A glutamate sits in a helix of the target, an AbiTii domain-containing protein, with a proline, a methionine and a tyrosine nearby. Its charged side chain suits hydrogen-bond donors, while those neighbours offer largely nonpolar surface. Our binder for this mixed site is a nanobody.

The target: MSSNHIFFLQEVINDLIKTDGSIEPALFKLNYFARLIKNQELLDYTDAEINGYKGKEPPGYRKAIATLTVTLQSGAYSQIKEVPISMLEEPFNTHFLYQGVYEGIKVIESMGLKSHKNDSPLIRVDLPLEMIPYIQPAALKLYRSNISIQVVGAMITANANIIIQIPSTVKSKLLAFCMELADHFGYDIEIKSFNEKQTVNNHFVTNYIKNEITNNGDGNVNNTGNDSNLEATIAVKAPD

The starting nanobody: EVQLVESGGGLVQAGGSLRLSCVASGILSGSDAVAWYRQPPGNERDWVATIFRGNPLYADSVKGRFTVSRDNAKNTLYLQMNSLEPEDTATYYCWDQADKIWGQGTLVTVSS

This is the structural model for those sequences.
Amino acid sequence: MSSNHIFFLQEVINDLIKTDGSIEPALFKLNYFARLIKNQELLDYTDAEINGYKGKEPPGYRKAIATLTVTLQSGAYSQIKEVPISMLEEPFNTHFLYQGVYEGIKVIESMGLKSHKNDSPLIRVDLPLEMIPYIQPAALKLYRSNISIQVVGAMITANANIIIQIPSTVKSKLLAFCMELADHFGYDIEIKSFNEKQTVNNHFVTNYIKNEITNNGDGNVNNTGNDSNLEATIAVKAPD
Amino acid sequence: EVQLVESGGGLVQAGGSLRLSCVASGILSGSDAVAWYRQPPGNERDWVATIFRGNPLYADSVKGRFTVSRDNAKNTLYLQMNSLEPEDTATYYCWDQADKIWGQGTLVTVSS
């Protein structure tokens, strides 16, 4: 049973345009809106941005280009060298190209403050030692010189600039979404009226989120790669 | 504050199957690797299997017989052990690389 509420979209917009505020209040309000209109796509998106991407692939704006470095050992000496990820065997040659940022938005905002204080400029993820057999052939191809060398460790690194950029990107995408909602439904959205045409109205909302917020609208198949997803993405992209 | 609790061990005849579970009391974002190790009686811990970013990795001795999987919703790591051999007898431990913690272990005994 739908309640007869009015959702005040301007309050979300006001949260998003504050120069010194967190975007979390806007995300909570849109999470609430998603519950009122029963839109699972908006609910899942706002929940993931608030609480983090728990085992899910994050959107592209949360992915940074990754670098693979290895520790090479020869006798008593060791050194750190880069190995191009493209030289690894499938699936690692594509799976490690990007380093995702999985944390919720409030944690990311906190990380951005530390970056301004000249903390480490890199995101660093140690690889488990079990990955070494999959890396060593590429490392040997690049660095062998008739001296016995062995990979003894590996790390993925990525530029931490993305930590600062994520909140701005979410803010921009949510503001654009709010303006599109205002154009279609007005700034005072009567939930009862929305829900009287719930299927059509939620089709619009769901498609916007999929095409403009999470999938960037250009046919990216980065998480699934199955044929049905590819065909749907191509159809949406055609008007460009 | 992360704790790991293993279960599912027991006595099984050679050729049998068991499924081990490891439940974590917390989730850390960026915990990229969780693993199973085993300690045969009187021996050191040996690596068994790891899930790294959704990619299962296996020790040679268990390839084709054991399957590791993870249910993120339940914060649980599983080890399906098929075609068990007496040499698989050990205490099985789970390991979380991010927190560098071990569970307390669950005993698996494979009788001939």

Residues are numbered sequentially along each chain, not by an antibody scheme. Every structure and every gain or loss in binding here is a computer's prediction, not an observation.

At the start, the binder's W47 and T50 hydrogen-bond to that glutamate, target E130. The second binding loop, CDR2, supplies most of the contacts, while CDR1 and CDR3 meet target V125, D126 and P128. Each round modifies the best design so far, called the baseline.

## Round 1: D32V, T50Y, L57K

Binder D32 rests on target V125, binder T50 bonds to target E130, and binder L57 lies against target M131 and Y134. What happens with D32V, T50Y and L57K?

Prediction: The variant is inferior by the score and has no reliable placement. Tyrosine may crowd the glutamate, and lysine brings charge to a nonpolar patch, but these effects cannot be separated.

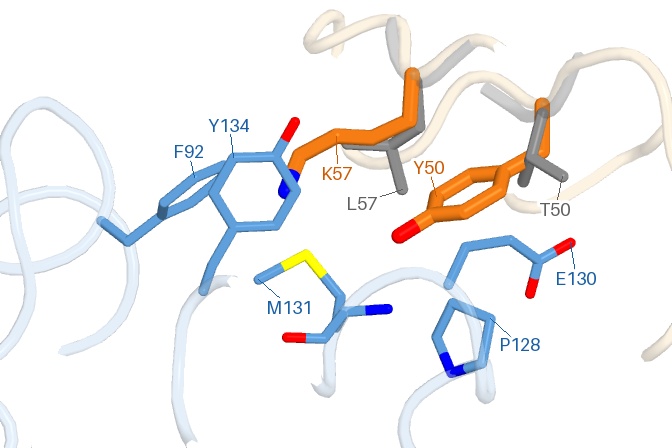
L57K and T50Y laid onto the earlier pose near target E130, M131 and Y134, with old side chains gray, new ones orange and target residues blue. Each close-up shows one of several predicted models, with close polar atoms joined by dashes; a bond that most other predictions lack is treated as absent in the text.

## Round 2: D32G, T50I, Q97L

Binder Q97 hydrogen-bonds to the backbone of target D126 and touches P128. What if Q97L joins D32G and T50I, at the positions facing target V125 and E130?

Prediction: By the score this is inferior, and its pose is uncertain. Neither isoleucine nor leucine has a side chain that can hydrogen-bond, a plausible cost.

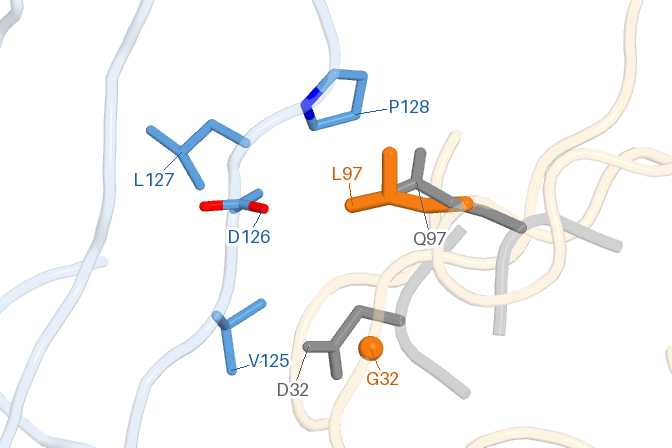
Q97L and D32G beside target V125, D126 and P128.

## Round 3: F52S, L57Y, Q97K

Binder F52 nestles among target F96, L127, P128 and M131. How does F52S fare alongside L57Y and Q97K, which alter contacts with target Y134 and D126?

Prediction: The trio is inferior by the score, with no dependable structure. Serine probably leaves the ring's hydrophobic seat empty, though the other changes may contribute.

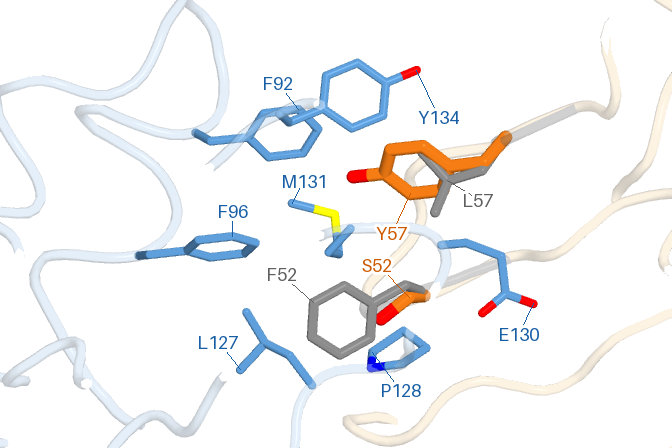
L57Y and F52S on the earlier pose, with target F96, L127, M131 and Y134.

## Round 4: F52M, L57F, Q97P

Binder F52 and L57 share target M131, and binder Q97 holds the target's D126 backbone. Do the nonpolar changes F52M, L57F and Q97P suit these places?

Prediction: They give a design inferior by the score, whose position is unresolved. Proline restricts the loop and lacks glutamine's amide, which may be part of the reason.

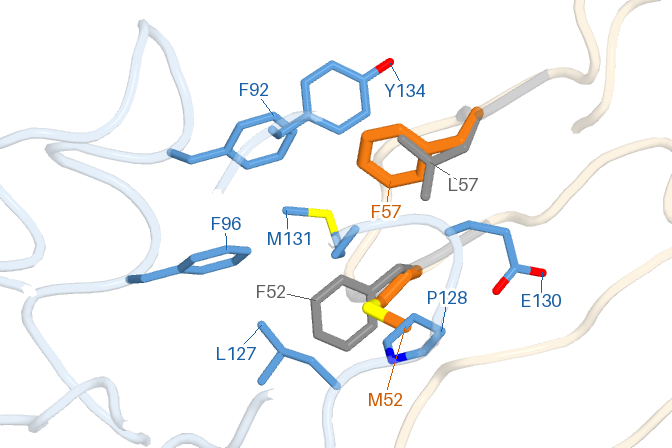
F52M and L57F on the earlier pose, near target F96, M131 and Y134.

## Round 5: R53K

Binder R53 hydrogen-bonds to target Q99. What follows from R53K, which keeps the positive charge?

Prediction: Lysine is inferior by the score, and no trustworthy pose emerges. This lone change suggests that arginine's reach or its flat, multi-donor tip matters beyond charge.

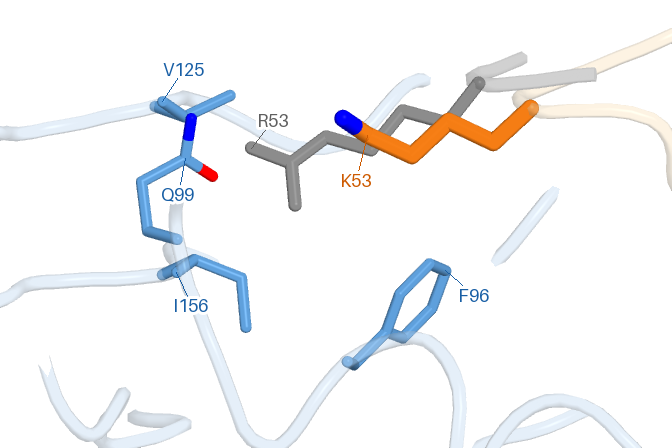
R53K with target F96, Q99, V125 and I156.

## Round 6: R53Y, L57T

The binder's R53 meets target Q99, and its L57 covers target M131 and Y134. Where do R53Y and L57T take us?

Prediction: To a design inferior by the score, with contacts too uncertain to read. Tyrosine may miss arginine's hydrogen bond, and threonine offers less nonpolar surface than leucine.

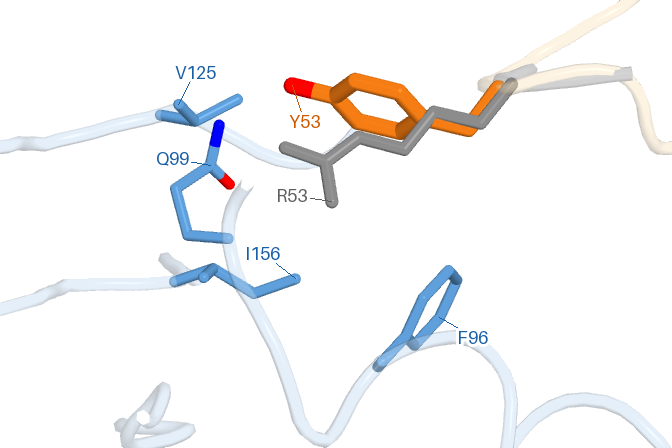
R53Y on the earlier pose, near target F96, Q99 and I156.

## Round 7: S29G, A33L

In CDR1, binder S29 has no lasting contact, while A33 touches target P128. What do S29G and A33L do?

Prediction: The result is about level by the score, so the starting design remains the baseline. L33 still touches target P128, but the pose moves: binder W47 loses its bond to target E130, and binder Q97 lets go of target D126 and P128. The contacts do not explain why these losses cost so little.

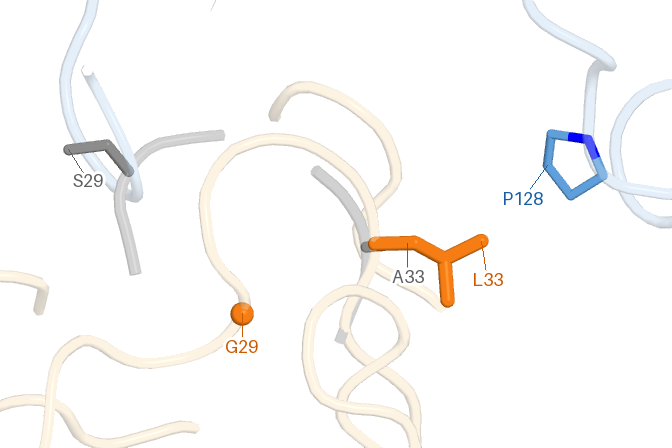
A33L and S29G with target P128, the old binder laid onto the new pose.

## Round 8: P56T, Q97N

Binder P56 makes no consistent contact, and Q97 engages the target's D126 backbone and P128. How do P56T and Q97N compare?

Prediction: This pair is superior by the score and enters the baseline. N97 keeps both contacts in a shifted pose, and T56 has no steady partner. A shorter amide or a less constrained CDR2 may improve the fit, but neither is tested alone.

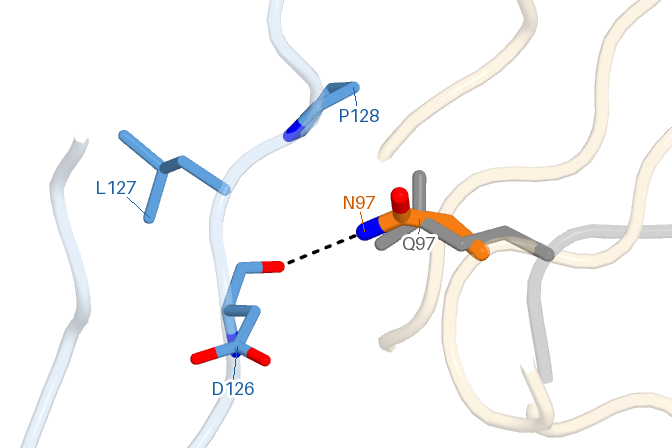
Q97N beside target D126, L127 and P128.

## Round 9: L57N

Binder L57 now lies against target E130, M131 and Y134. What does L57N, similar in size but polar, bring?

Prediction: It is far inferior by the score, and the binder cannot be placed with confidence. An amide is probably a poor match for the methionine and the aromatic ring.

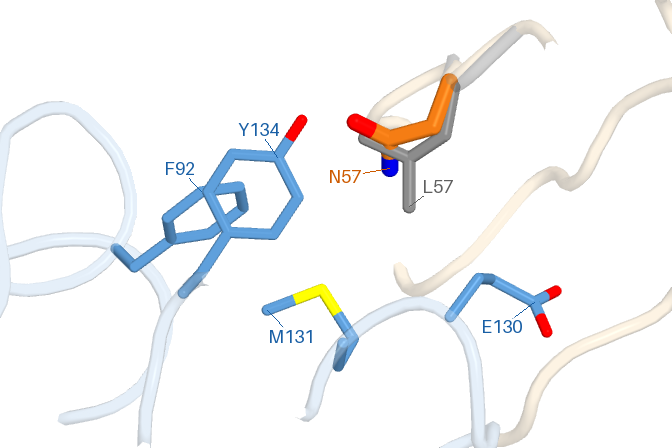
L57N on the earlier pose, facing target E130, M131 and Y134.

## Round 10: L57F

Consider the same binder leucine, on target E130, M131 and Y134. What about L57F, which is nonpolar and larger?

Prediction: By the score, phenylalanine is far inferior, leaving no credible pose. With the rest of this baseline unchanged, the rigid ring may be hard to accommodate.

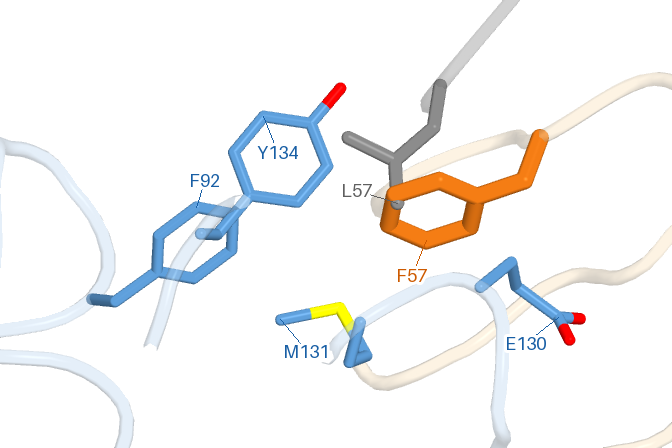
L57F among target F92, E130, M131 and Y134.

## Round 11: F52K, R53N, G54T

Binder F52 occupies the hydrophobic patch around target L127. Its neighbour R53 bonds to target Q99 and now leans on F96 and I156, while binder G54 has no regular partner. What comes of F52K, R53N and G54T?

Prediction: The rewritten loop is far inferior by the score, and its placement is unclear. Likely costs include a charge in the hydrophobic patch and the loss of arginine's reach.

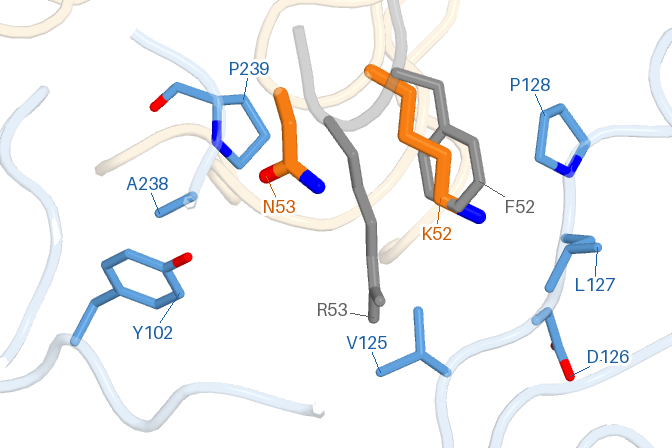
F52K and R53N on the earlier pose, with target Y102, V125, L127 and P128.

## Round 12: R53W

Binder R53 combines contact with target F96 and I156 and a hydrogen bond to Q99. Can R53W, also flat and a donor, do that job?

Prediction: Tryptophan proves far inferior by the score, without a reliable pose. Its bulky rings probably cannot position a donor as flexible arginine does.

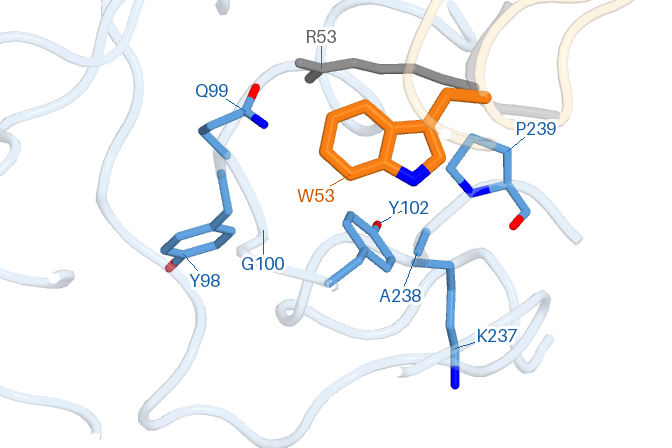
R53W on the earlier pose, near target Y98, Q99 and Y102.

## Round 13: A35L, G54Y

Binder A35 only grazes target E130, and binder G54 has no stable contact. What happens when A35L and G54Y enlarge both?

Prediction: The design is far inferior by the score. Binder L35 reaches target P128, and binder Y54 meets target E57. The binder's Y37 bonds to target E130, and its F52 and N72 pick up target V125 and K54, respectively. However, binder W47 and T50 both lose their hydrogen bonds to E130, which may outweigh those additions.

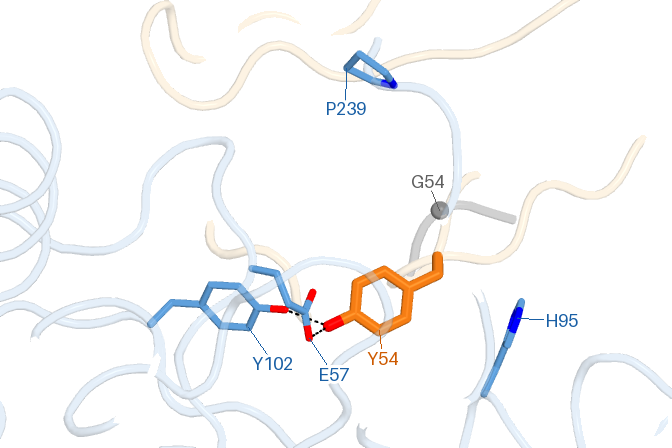
G54Y with target E57, H95, Y102 and P239.

## Round 14: F52T, N97D, K100Q

Binder F52 sits in its nonpolar patch, N97 bonds to the target's D126 backbone, and binder K100 just brushes that aspartate. How do F52T, N97D and K100Q turn out?

Prediction: Together they are far inferior by the score, with no clear binding position. Threonine covers less surface than the ring, and a more negative CDR3 may be repelled by target D126.

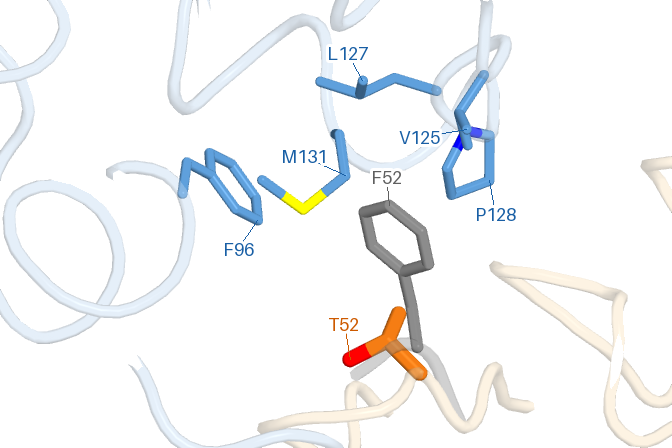
F52T on the earlier pose, among target F96, L127, P128 and M131.

## Round 15: F52M, R53K

Binder F52 contacts target F96, L127, P128 and M131, and binder R53 contacts target F96, I156 and Q99. What is the effect of F52M and R53K, which preserve nonpolar character and charge?

Prediction: The score marks this pair as far inferior. In an altered pose, M52 keeps only target L127 and P128. K53 still touches target F96 but bonds to the Y98 backbone instead of Q99. Side-chain shape seems to matter here as well as chemical class.

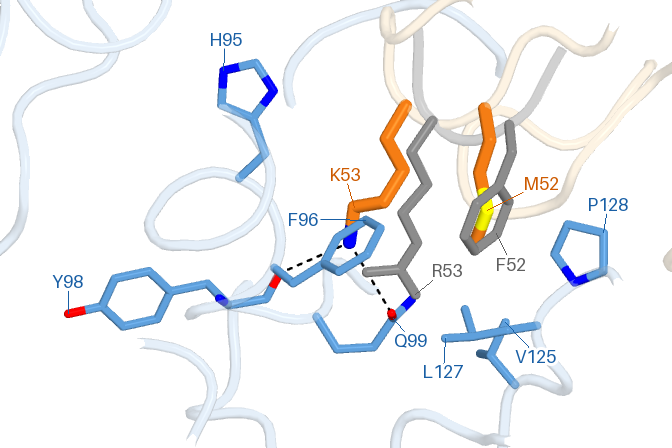
R53K and F52M beside target F96, Y98, Q99, L127 and P128.

## Round 16: N55F, L57F, A98N

Binder N55 touches target F92 and bonds to H95. Binder L57 lies on target E130, M131 and Y134, and binder A98 has no steady partner. What should we expect of N55F, L57F and A98N?

Prediction: The combination is superior by the score, and all three changes join the baseline. F55 settles against target P91, F92, F96 and L230, F57 keeps leucine's partners, and N98 hydrogen-bonds to the target backbone at R124 and D126. As the pose adjusts, binder T50 trades its packing on target E130 for P128, binder F52 adds target V125, and binder N97 leaves P128.

L57F alone is far inferior in round 10, so its companions probably either make room for the ring or outweigh its cost. We cannot say which contributes more.

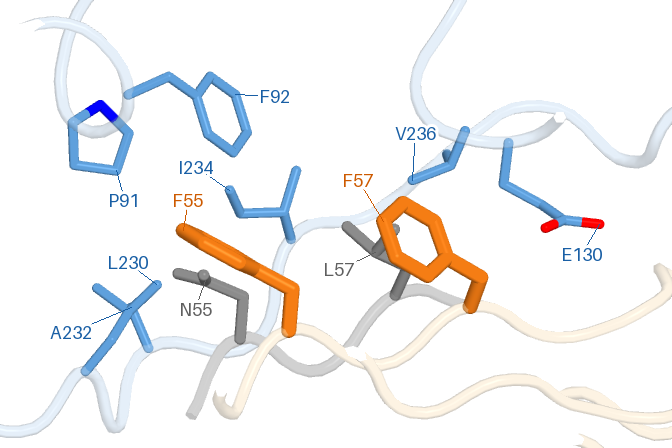
N55F and L57F with target P91, F92, E130 and L230.

## Round 17: G30E

Binder G30, in CDR1, has no persistent contact with the target. What does G30E do by adding a long, acidic side chain?

Prediction: Glutamate is superior by the score and is carried forward. The pose shifts, and E30 lies against target K54 and Y102 while hydrogen-bonding to the backbone of target G55. This added foothold probably explains the gain. The lysine's charge may help, although no salt bridge is modelled there.

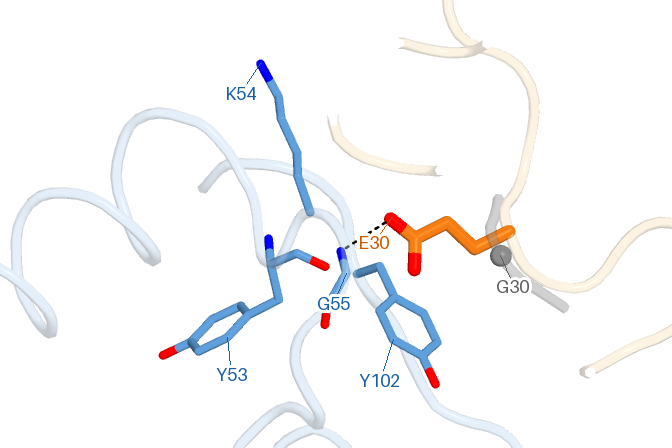
G30E beside target Y53, K54, G55 and Y102.

## What the target wants

The best design carries G30E, N55F, P56T, L57F, Q97N and A98N. It is far superior to the start by the score, and its interface is predicted with confidence.

Its sequence: EVQLVESGGGLVQAGGSLRLSCVASGILSESDAVAWYRQPPGNERDWVATIFRGFTFYADSVKGRFTVSRDNAKNTLYLQMNSLEPEDTATYYCWDNNDKIWGQGTLVTVSS

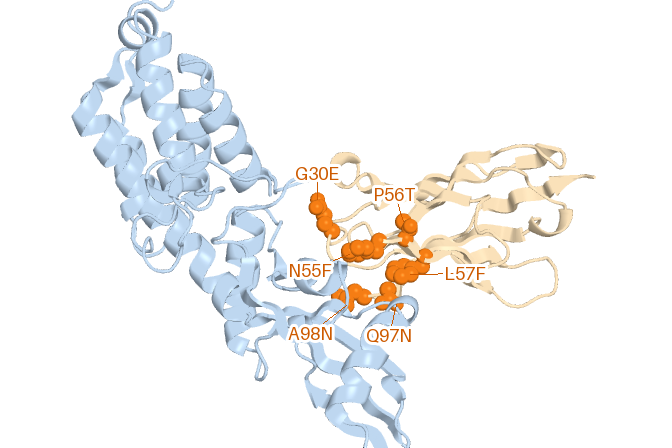
The whole final complex, target pale blue and binder pale orange, with side chains that differ from the start as orange spheres.

The predictions favor an aromatic CDR2 over the target's nonpolar surface. Binder F52 covers target F96, V125, L127, P128 and M131, and binder F55 ends up on target P91, F92, H95 and F96. Position 57 suits a hydrophobic residue facing target M131 and Y134: leucine, or phenylalanine in the company of N55F and A98N.

Around that core, they favor specific polar partners. Binder T50 hydrogen-bonds to target E130, with binder W47 resting against it, and binder R53 and S31 bond to target Q99. The binder's short amides, N97 and N98, bond to the target's D126 backbone, and N98 also reaches that of R124. Binder K100 forms a salt bridge with target D126, and binder E30 extends the interface to the target's K54 and G55 loop.

The predictions argue against replacing binder R53, even with lysine, and against a polar residue at 57. They also disfavor every variant that replaces F52 or T50 or removes the amide at 97, although those changes always come with others. Above all, they favor adding contacts at the edges while keeping the central ring and the hydrogen bonds to target E130 and Q99.